Researcher: The target is the quinol monooxygenase YgiN from Actinomycetes: MIIIYGGITVDPSRIAEVEEAGATFQKASKAEDGCVEYQLSWKVGEPGNLRLLEIWENTDKHQAHKDQPHTKQWTSFIRAAATAPPQFHDVIV

The starting binder is this nanobody: QLQLVESGGGLVQAGGSMRLSCAASRNGNPSYMGWHRQAPGKQRELVAKIEYGITEYADSVKGRFTISRDNTKNTVYLQMNSLKVEDTAVYYCAARWYWFDEDYWGQGTQVTVSS

Structure prediction before any mutation:
């Protein structure tokens, strides 16, 4: 099992746009084979600080997720909205 | 703004050892870090990579080179043992941040193995 968590800061003027795209991406990710958890959240008190928790059965399932069209669409979108590179951590259990 | 800085290259005799370092200049942990090399007149080739603690090596370096990573420093290392003249190349560090679908490259460091 692999756990990935962390986040990214986006332009606060784009929060509504990021939330709409994120809801679509989160729903598609949760439907994938091997997805145990996929959650996007806003950090309390820090506008534009988007947090992620994702859990996959194994690294192969996570790799398949990275290759999905909905993931590629999301990464292109969020890179354009970001004000800094993301910070993520991983734990293999 | 994303920068990778290689260090540790130079001249070494065949059979010798050398350690390369590459530091990422930003907060945020790259999901992938790796080393590529380009010998004169040849295409750039993968040497070693590490992603989520999983390492992969080119066949030509297996058993001789070891990649490792210090996430607290955003730094990747390449320990090169039993060096051969054929290992002579410019060595490039590469990194990719999760959700950023683009590879970032260092400027390269020369490794020269003399007989």
């Amino acid at each position: 099992m692999i756990i990935i968590y962390g986040g990214i800061t986006v332009d606060p003027s784009r929060i509504a746009e990021v939330e709409e795209a994120g809801a679509t991406f989160q729903k598609a990710s949760k439907a994938e084979d091997g997805c145990v958890e996929y959650q996007l959240s806003w950090k309390v008190g820090e506008p534009g600080n988007l947090r992620l928790l994702e859990i996959w059965e194994n690294t192969d399932k996570h790799q398949a997720h990275k290759d999905q069209p909905h993931t590629k669409q999301w990464t292109s979108f969020i890179r354009a909205a970001a004000t800094a590179p993301p910070q993520f951590h991983d734990v293999i259990v | 703004q994303l920068q990778l800085v290689e260090s540790g290259g130079g001249l070494v005799q065949a059979g010798g050892s050398m350690r390369l370092s590459c530091a990422a200049s930003r907060n945020g942990n790259p999901s992938y870090m790796g080393w590529h090399r380009q010998a004169p007149g040849k295409q750039r080739e993968l040497v070693a990579k590490i992603e989520y603690g999983i390492t992969e090596y080119a066949d030509s370096v297996k058993g001789r080179f070891t990649i490792s990573r210090d996430n607290t420093k955003n730094t990747v290392y390449l320990q090169m043992n039993s060096l051969k003249v054929e290992d002579t190349a410019v060595y490039y560090c590469a990194a990719r941040w999760y959700w950023f679908d683009e590879d970032y490259w260092g400027q390269g460091t020369q490794v020269t193995v003399s007989s």

How does it sit?

Modeller: All structures and binding effects here are computed predictions, not measurements. Numbering is sequential along each chain, without an antibody scheme.

In the binder's CDR3, Trp99 and Phe100 lie against largely hydrophobic helix and strand residues, Trp97 covers two target prolines, Tyr98 hydrogen-bonds to target Glu54 and His62, and Glu102 forms a salt bridge with target Arg79. In CDR2, Glu51 pairs with target Lys66, while Tyr52 and Ile54 add packing.

Researcher: Start with W99I and Y104W. Binder Trp99 contacts target Ile8, Leu40, Leu52, Trp74, Thr75, Ile78 and Phe88, and Tyr104 hydrogen-bonds to target Arg79. What is expected of binding?

Modeller: It is likely much impaired, so the starting design remains the parent, meaning the best so far. The mutant has no reliable placement. Isoleucine may be too small for the tryptophan's pocket, but either swap could contribute.

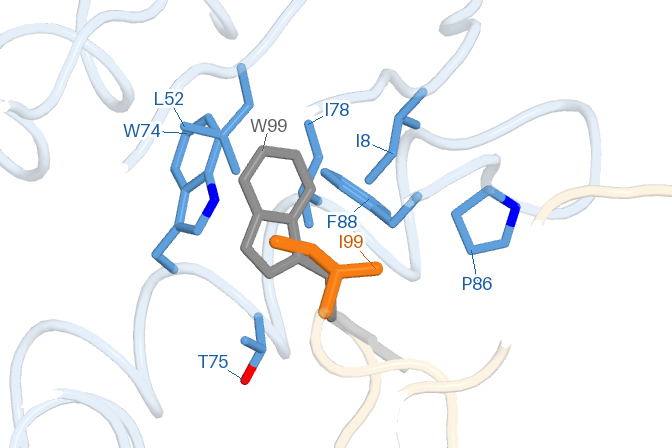
W99I, with the old side chain gray, the new one orange, and target residues including Ile8, Trp74 and Phe88 blue. Each close-up shows one of several predicted models, with close polar atoms joined by dashes; some don't hold up in repeat predictions, and the text doesn't count them.

Researcher: Do G28S and Y52F gain affinity? Binder Gly28 grazes target Pro86 and Gln87, while Tyr52 lies against target Ile2, Ile4, His62 and Asp90.

Modeller: Yes, predicted affinity improves, and this becomes the parent. Phe52 keeps all those partners except Ile2. Ser28 makes a backbone hydrogen bond with target Gln87, and binder Asn29 bonds to the backbone of target Phe88. Binder Leu2 and Tyr104 lose their links to target Pro85 and Arg79, respectively. The new bonds along the strand may outweigh those losses, though neither swap is isolated.

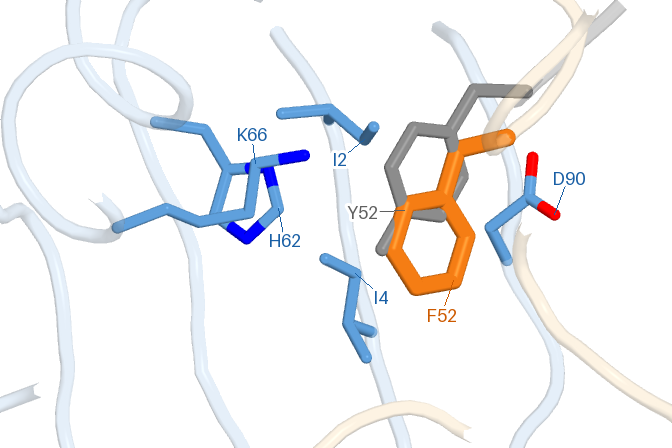
Y52F beside target Ile2, Ile4, His62 and Asp90.

Researcher: Suppose F52V and Y98G are introduced. Binder Phe52 touches target Ile4, His62 and Asp90. Tyr98 contacts target Ile4, Lys66 and Phe88, besides bonding to Glu54 and His62. Does binding drop?

Modeller: Yes, it is predicted to drop sharply. Val52 retains only Asp90, Gly98 hardly reaches Phe88, and binder Ser28 loses its backbone bond. Removing both rings probably hollows out this part of the interface.

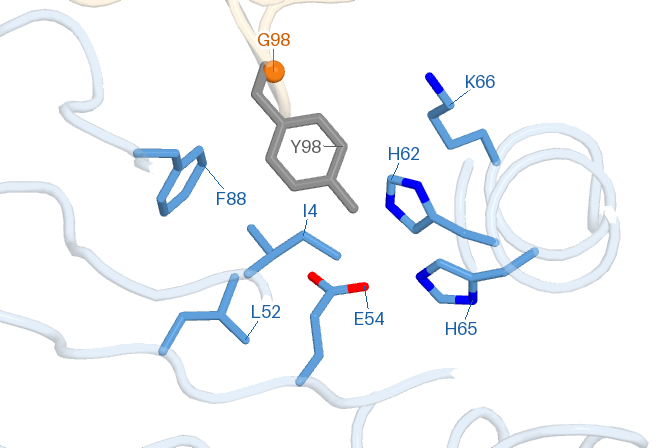
Y98G with target Ile4, Glu54, His62 and Phe88.

Researcher: What is expected from F52V with W99I, replacing the binder's rings against target Ile4 and Trp74, respectively?

Modeller: Binding is likely far weaker than the parent's. No dependable complex emerges, so contacts cannot explain it. Both replacements are hydrophobic, which hints that size and shape matter too.

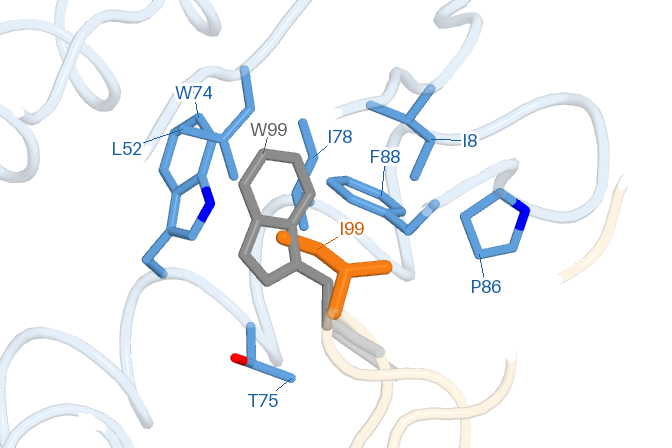
W99I among target Leu52, Trp74, Ile78 and Phe88.

Researcher: Do W97Y and D101P raise affinity? Binder Trp97 rests on target Pro85 and Pro86, and Asp101 only brushes target Thr75.

Modeller: Yes, modelled affinity rises, and both swaps carry forward. Tyr97 still covers the prolines, while Pro101 and binder Glu102 gain packing against target Arg79. Proline restricts the backbone and may steady CDR3, but its share cannot be separated from the tyrosine's.

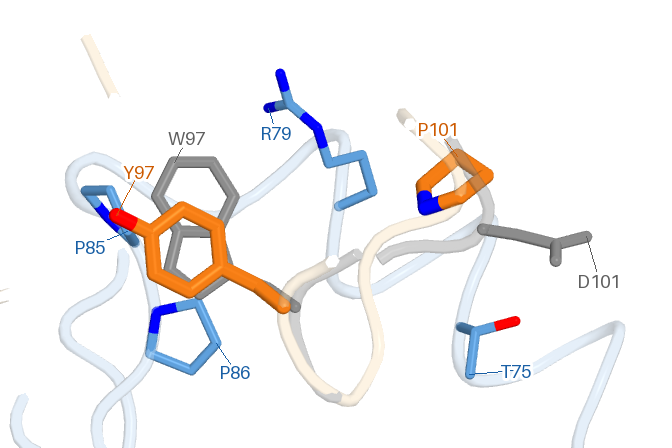
W97Y and D101P with target Thr75, Arg79, Pro85 and Pro86.

Researcher: Take W99L and P101D. Binder Trp99 occupies the pocket around target Ile8, Trp74 and Phe88, and Pro101 leans on target Arg79. Would binding fall?

Modeller: Yes, a steep fall is predicted. Leu99 only skims the pocket, Asp101 scarcely meets target Thr75 and Arg79, and binder Phe100 loses target Ala82 and Pro85. Together the swaps seem to loosen the loop's seating.

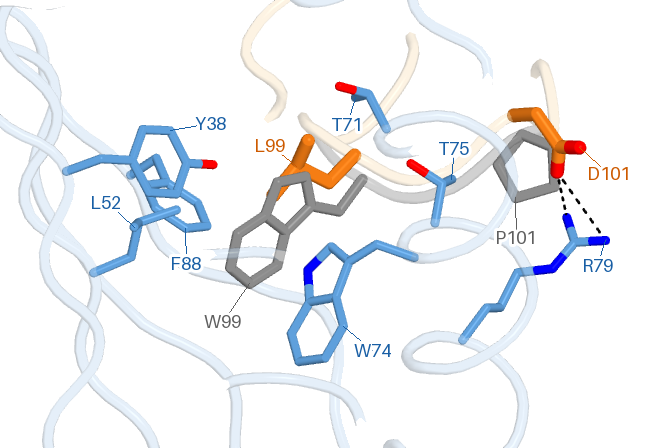
W99L and P101D near target Leu52, Trp74, Thr75 and Arg79.

Researcher: How should N29G with Y98F compare? Binder Asn29 hydrogen-bonds to target His89 and the Phe88 backbone, and Tyr98 to target Glu54 and His62.

Modeller: Binding is likely impaired. Gly29 makes only glancing contact with target Pro86 and Gln87, and Phe98 keeps just Phe88. The missing amide and hydroxyl could each matter, since both positions lose their hydrogen bonds.

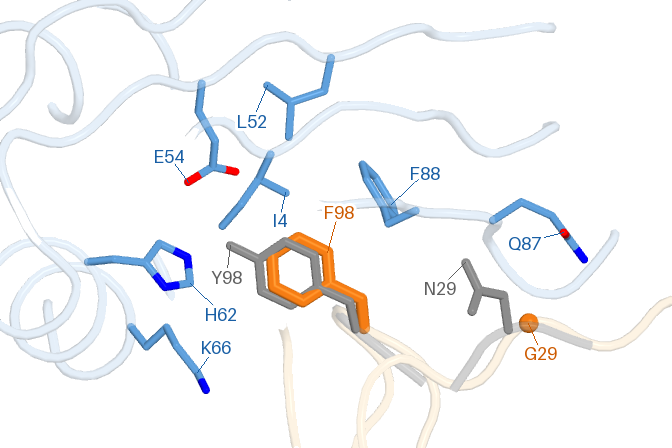
Y98F and N29G with target Glu54, His62, Gln87 and Phe88.

Researcher: Is P101A with E102R a gain? Binder Pro101 and Glu102 both contact target Arg79, the glutamate through a salt bridge.

Modeller: No, predicted affinity is greatly reduced, and the mutant cannot be placed with confidence. Arginine beside Arg79 would plausibly turn attraction into repulsion, while alanine may relax the loop.

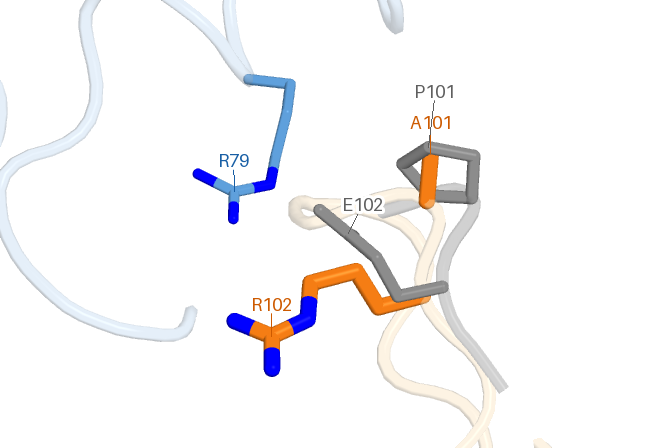
E102R and P101A laid onto the parent's pose beside target Arg79.

Researcher: Assume S28R and F100G. In this parent, Ser28 just grazes target Gln87, while Phe100 contacts target Ile8, Arg79, Ala82, Pro85 and Pro86. Does binding drop?

Modeller: Yes, it is predicted to drop a long way, with no trustworthy bound arrangement. Glycine presumably leaves the ring's space empty and makes the loop more flexible, although Arg28 may also contribute.

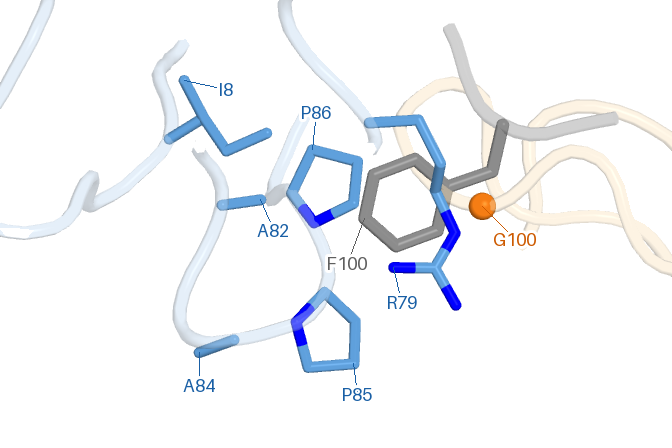
F100G overlaid on the parent's pose, with target Ile8, Arg79, Ala82 and Pro85.

Researcher: What about Y98R alone? Binder Tyr98 spans target Ile4, Glu54, His62, Lys66 and Phe88.

Modeller: It likely binds less well than the parent. Arg98 keeps Ile4, Phe88 and the His62 hydrogen bond, but loses Lys66 and, despite its complementary charge, Glu54. The site appears to prefer a rigid ring presenting a hydroxyl.

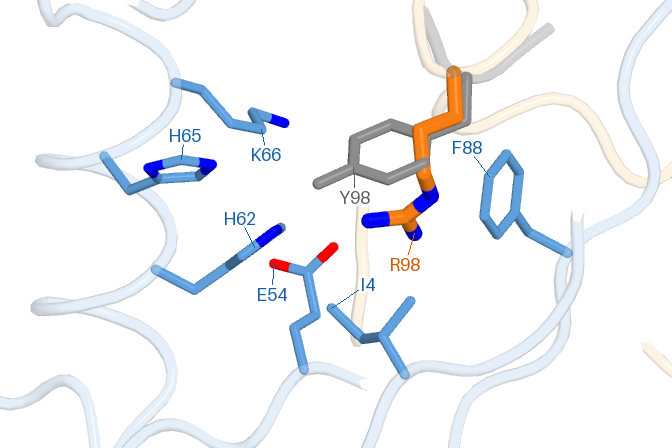
Y98R among target Ile4, Glu54, His62 and Lys66.

Researcher: Does F100R improve affinity? That binder ring sits between target Ile8, Arg79 and the loop carrying Pro85.

Modeller: No, computed affinity falls heavily, and no convincing pose is found. This time the loss belongs to position 100 alone. A positive charge probably suits neither the nonpolar surface nor nearby Arg79.

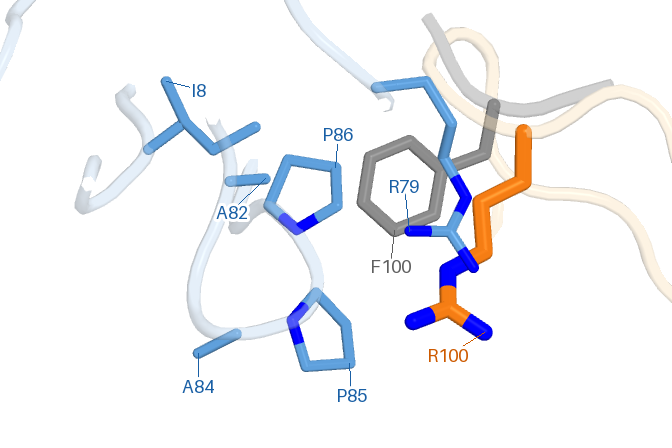
F100R superimposed on the parent's pose, near target Ile8, Arg79 and Pro85.

Researcher: Suppose N27L replaces binder Asn27, which has a backbone hydrogen bond with target Gln87. Would binding weaken?

Modeller: No, it is predicted to stay about level, and the parent is kept. Leu27 loses the bond and only brushes Gln87, while binder Asn29 and Pro101 gain packing on target Gln87 and Thr75, respectively. These shifts may cancel.

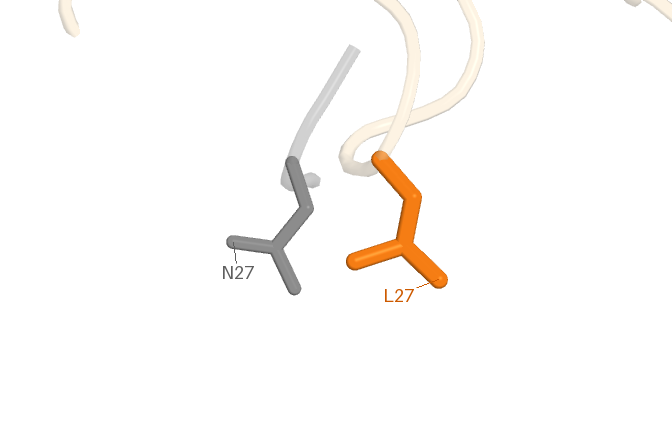
N27L, with no target residue near enough to be drawn.

Researcher: What is the outlook for I54V with W99L? Binder Ile54 touches target Thr59, and Trp99 fills the pocket lined by target Ile8, Leu52, Trp74 and Ile78.

Modeller: Binding is likely impaired. Val54 still meets Thr59, but Leu99 makes only faint contacts, and binder Phe100 loses target Pro85, although Pro101 gains target Thr75. An underfilled pocket would fit every mutant at position 99, though none changes it alone.

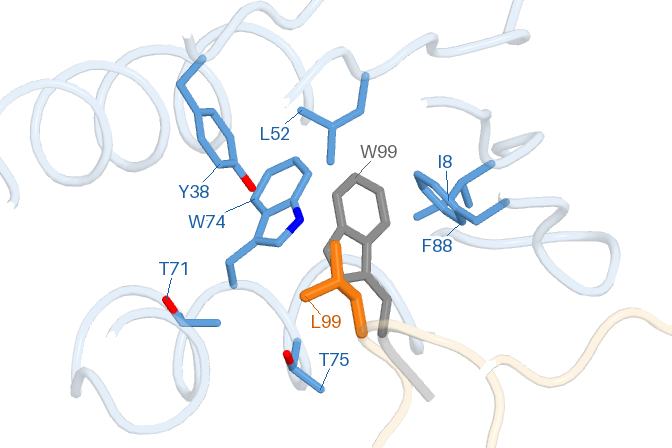
W99L with target Ile8, Leu52, Trp74 and Phe88.

Researcher: Are F52M and Y98V a gain? Binder Phe52 contacts target Ile2, Ile4, His62 and Asp90, and Tyr98 bonds to target Glu54 and His62.

Modeller: No, expected affinity is far lower. Met52 keeps all but Ile2, whereas Val98 touches only target Phe88. That points toward position 98, where valine is short and cannot make side-chain hydrogen bonds, without clearing methionine.

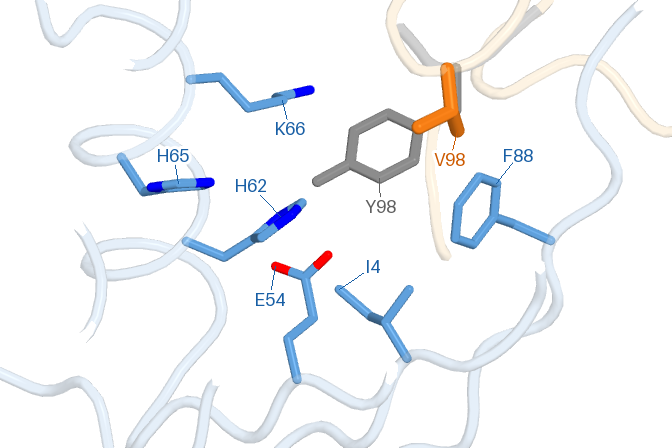
Y98V beside target Glu54, His62, Lys66 and Phe88.

Researcher: Assume S28G and G53R. Binder Ser28 and Gly53 lightly touch target Gln87 and Ile92, respectively. Does binding drop?

Modeller: No, it is predicted to hold roughly steady, so the parent stays. Arg53 lies against target Asp90 and Ile92, forming a salt bridge with Asp90 and a hydrogen bond to its backbone. Binder Asn29, Phe52 and Trp99 also gain packing. However, Gly28 only skims target Pro85 and Pro86, and binder Asn27 loses its backbone bond. That loss, or the cost of ordering a long arginine, may offset the gains.

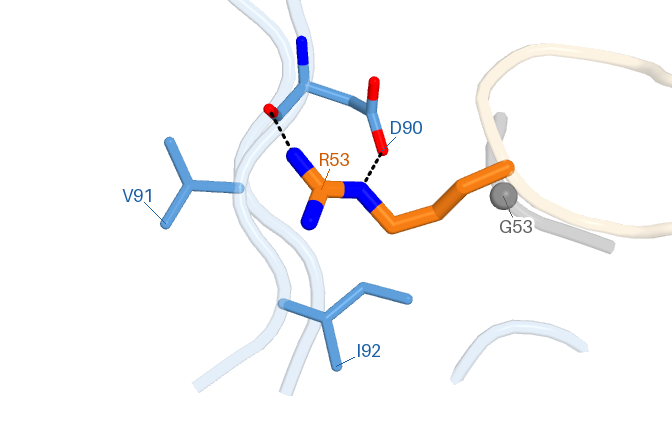
G53R with target Asp90, Val91 and Ile92.

Researcher: What is expected of G53S, at the binder glycine that just reaches target Ile92?

Modeller: Binding is likely improved, and the swap is kept. Ser53 makes backbone and side-chain hydrogen bonds with target Asp90 and rests against Ile92. Binder Phe52 adds target Phe88 and His89, and Asn29 adds target Gln87. A small hydroxyl side chain may secure this strand with little ordering cost.

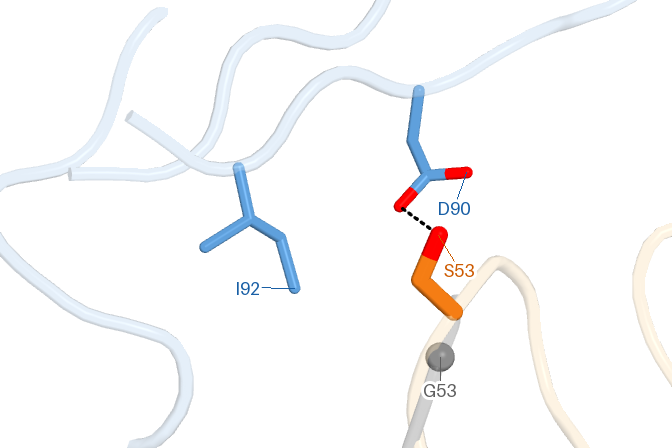
G53S beside target Asp90 and Ile92.

Researcher: Which design is best overall?

Modeller: The one carrying G28S, Y52F, G53S, W97Y and D101P. It has a confidently modelled interface and is predicted to bind far better than the start: QLQLVESGGGLVQAGGSMRLSCAASRNSNPSYMGWHRQAPGKQRELVAKIEFSITEYADSVKGRFTISRDNTKNTVYLQMNSLKVEDTAVYYCAARYYWFPEDYWGQGTQVTVSS

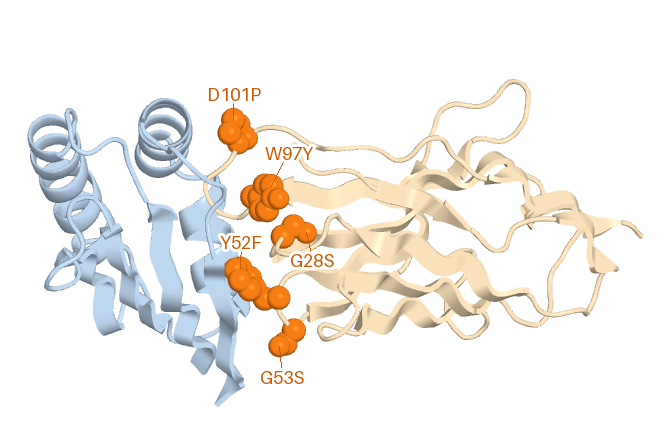
The whole final complex, with the target pale blue, the binder pale orange and side chains that differ from the start as orange spheres.

Researcher: So what does this target want from a binder?

Modeller: The predictions favor three aromatic residues at the heart of CDR3. Tyr98 offers a ring and a hydroxyl to target Glu54 and His62. Trp99 fills the hydrophobic pocket around target Leu52, Trp74 and Phe88. Phe100 covers target Ile8, Ala82 and Pro85. Single swaps support positions 98 and 100, while the case for 99 rests on paired swaps.

Around that core, they favor binder Tyr97 over the target prolines, Pro101 and an acidic Glu102 against target Arg79, and Phe52 against target Ile4 and His62. Along the target strand from Gln87 to Ile92, small hydrogen-bonding side chains such as binder Asn29 and Ser53 fit well. Binder Glu51 keeps its salt bridge with target Lys66, though no mutant tests it, and binder positions 27 and 28 appear to allow some variation.

The predictions argue against shrinking the core rings, giving up the hydrogen bonds at binder positions 29 and 98, putting arginine at 98, or bringing positive charge next to target Arg79.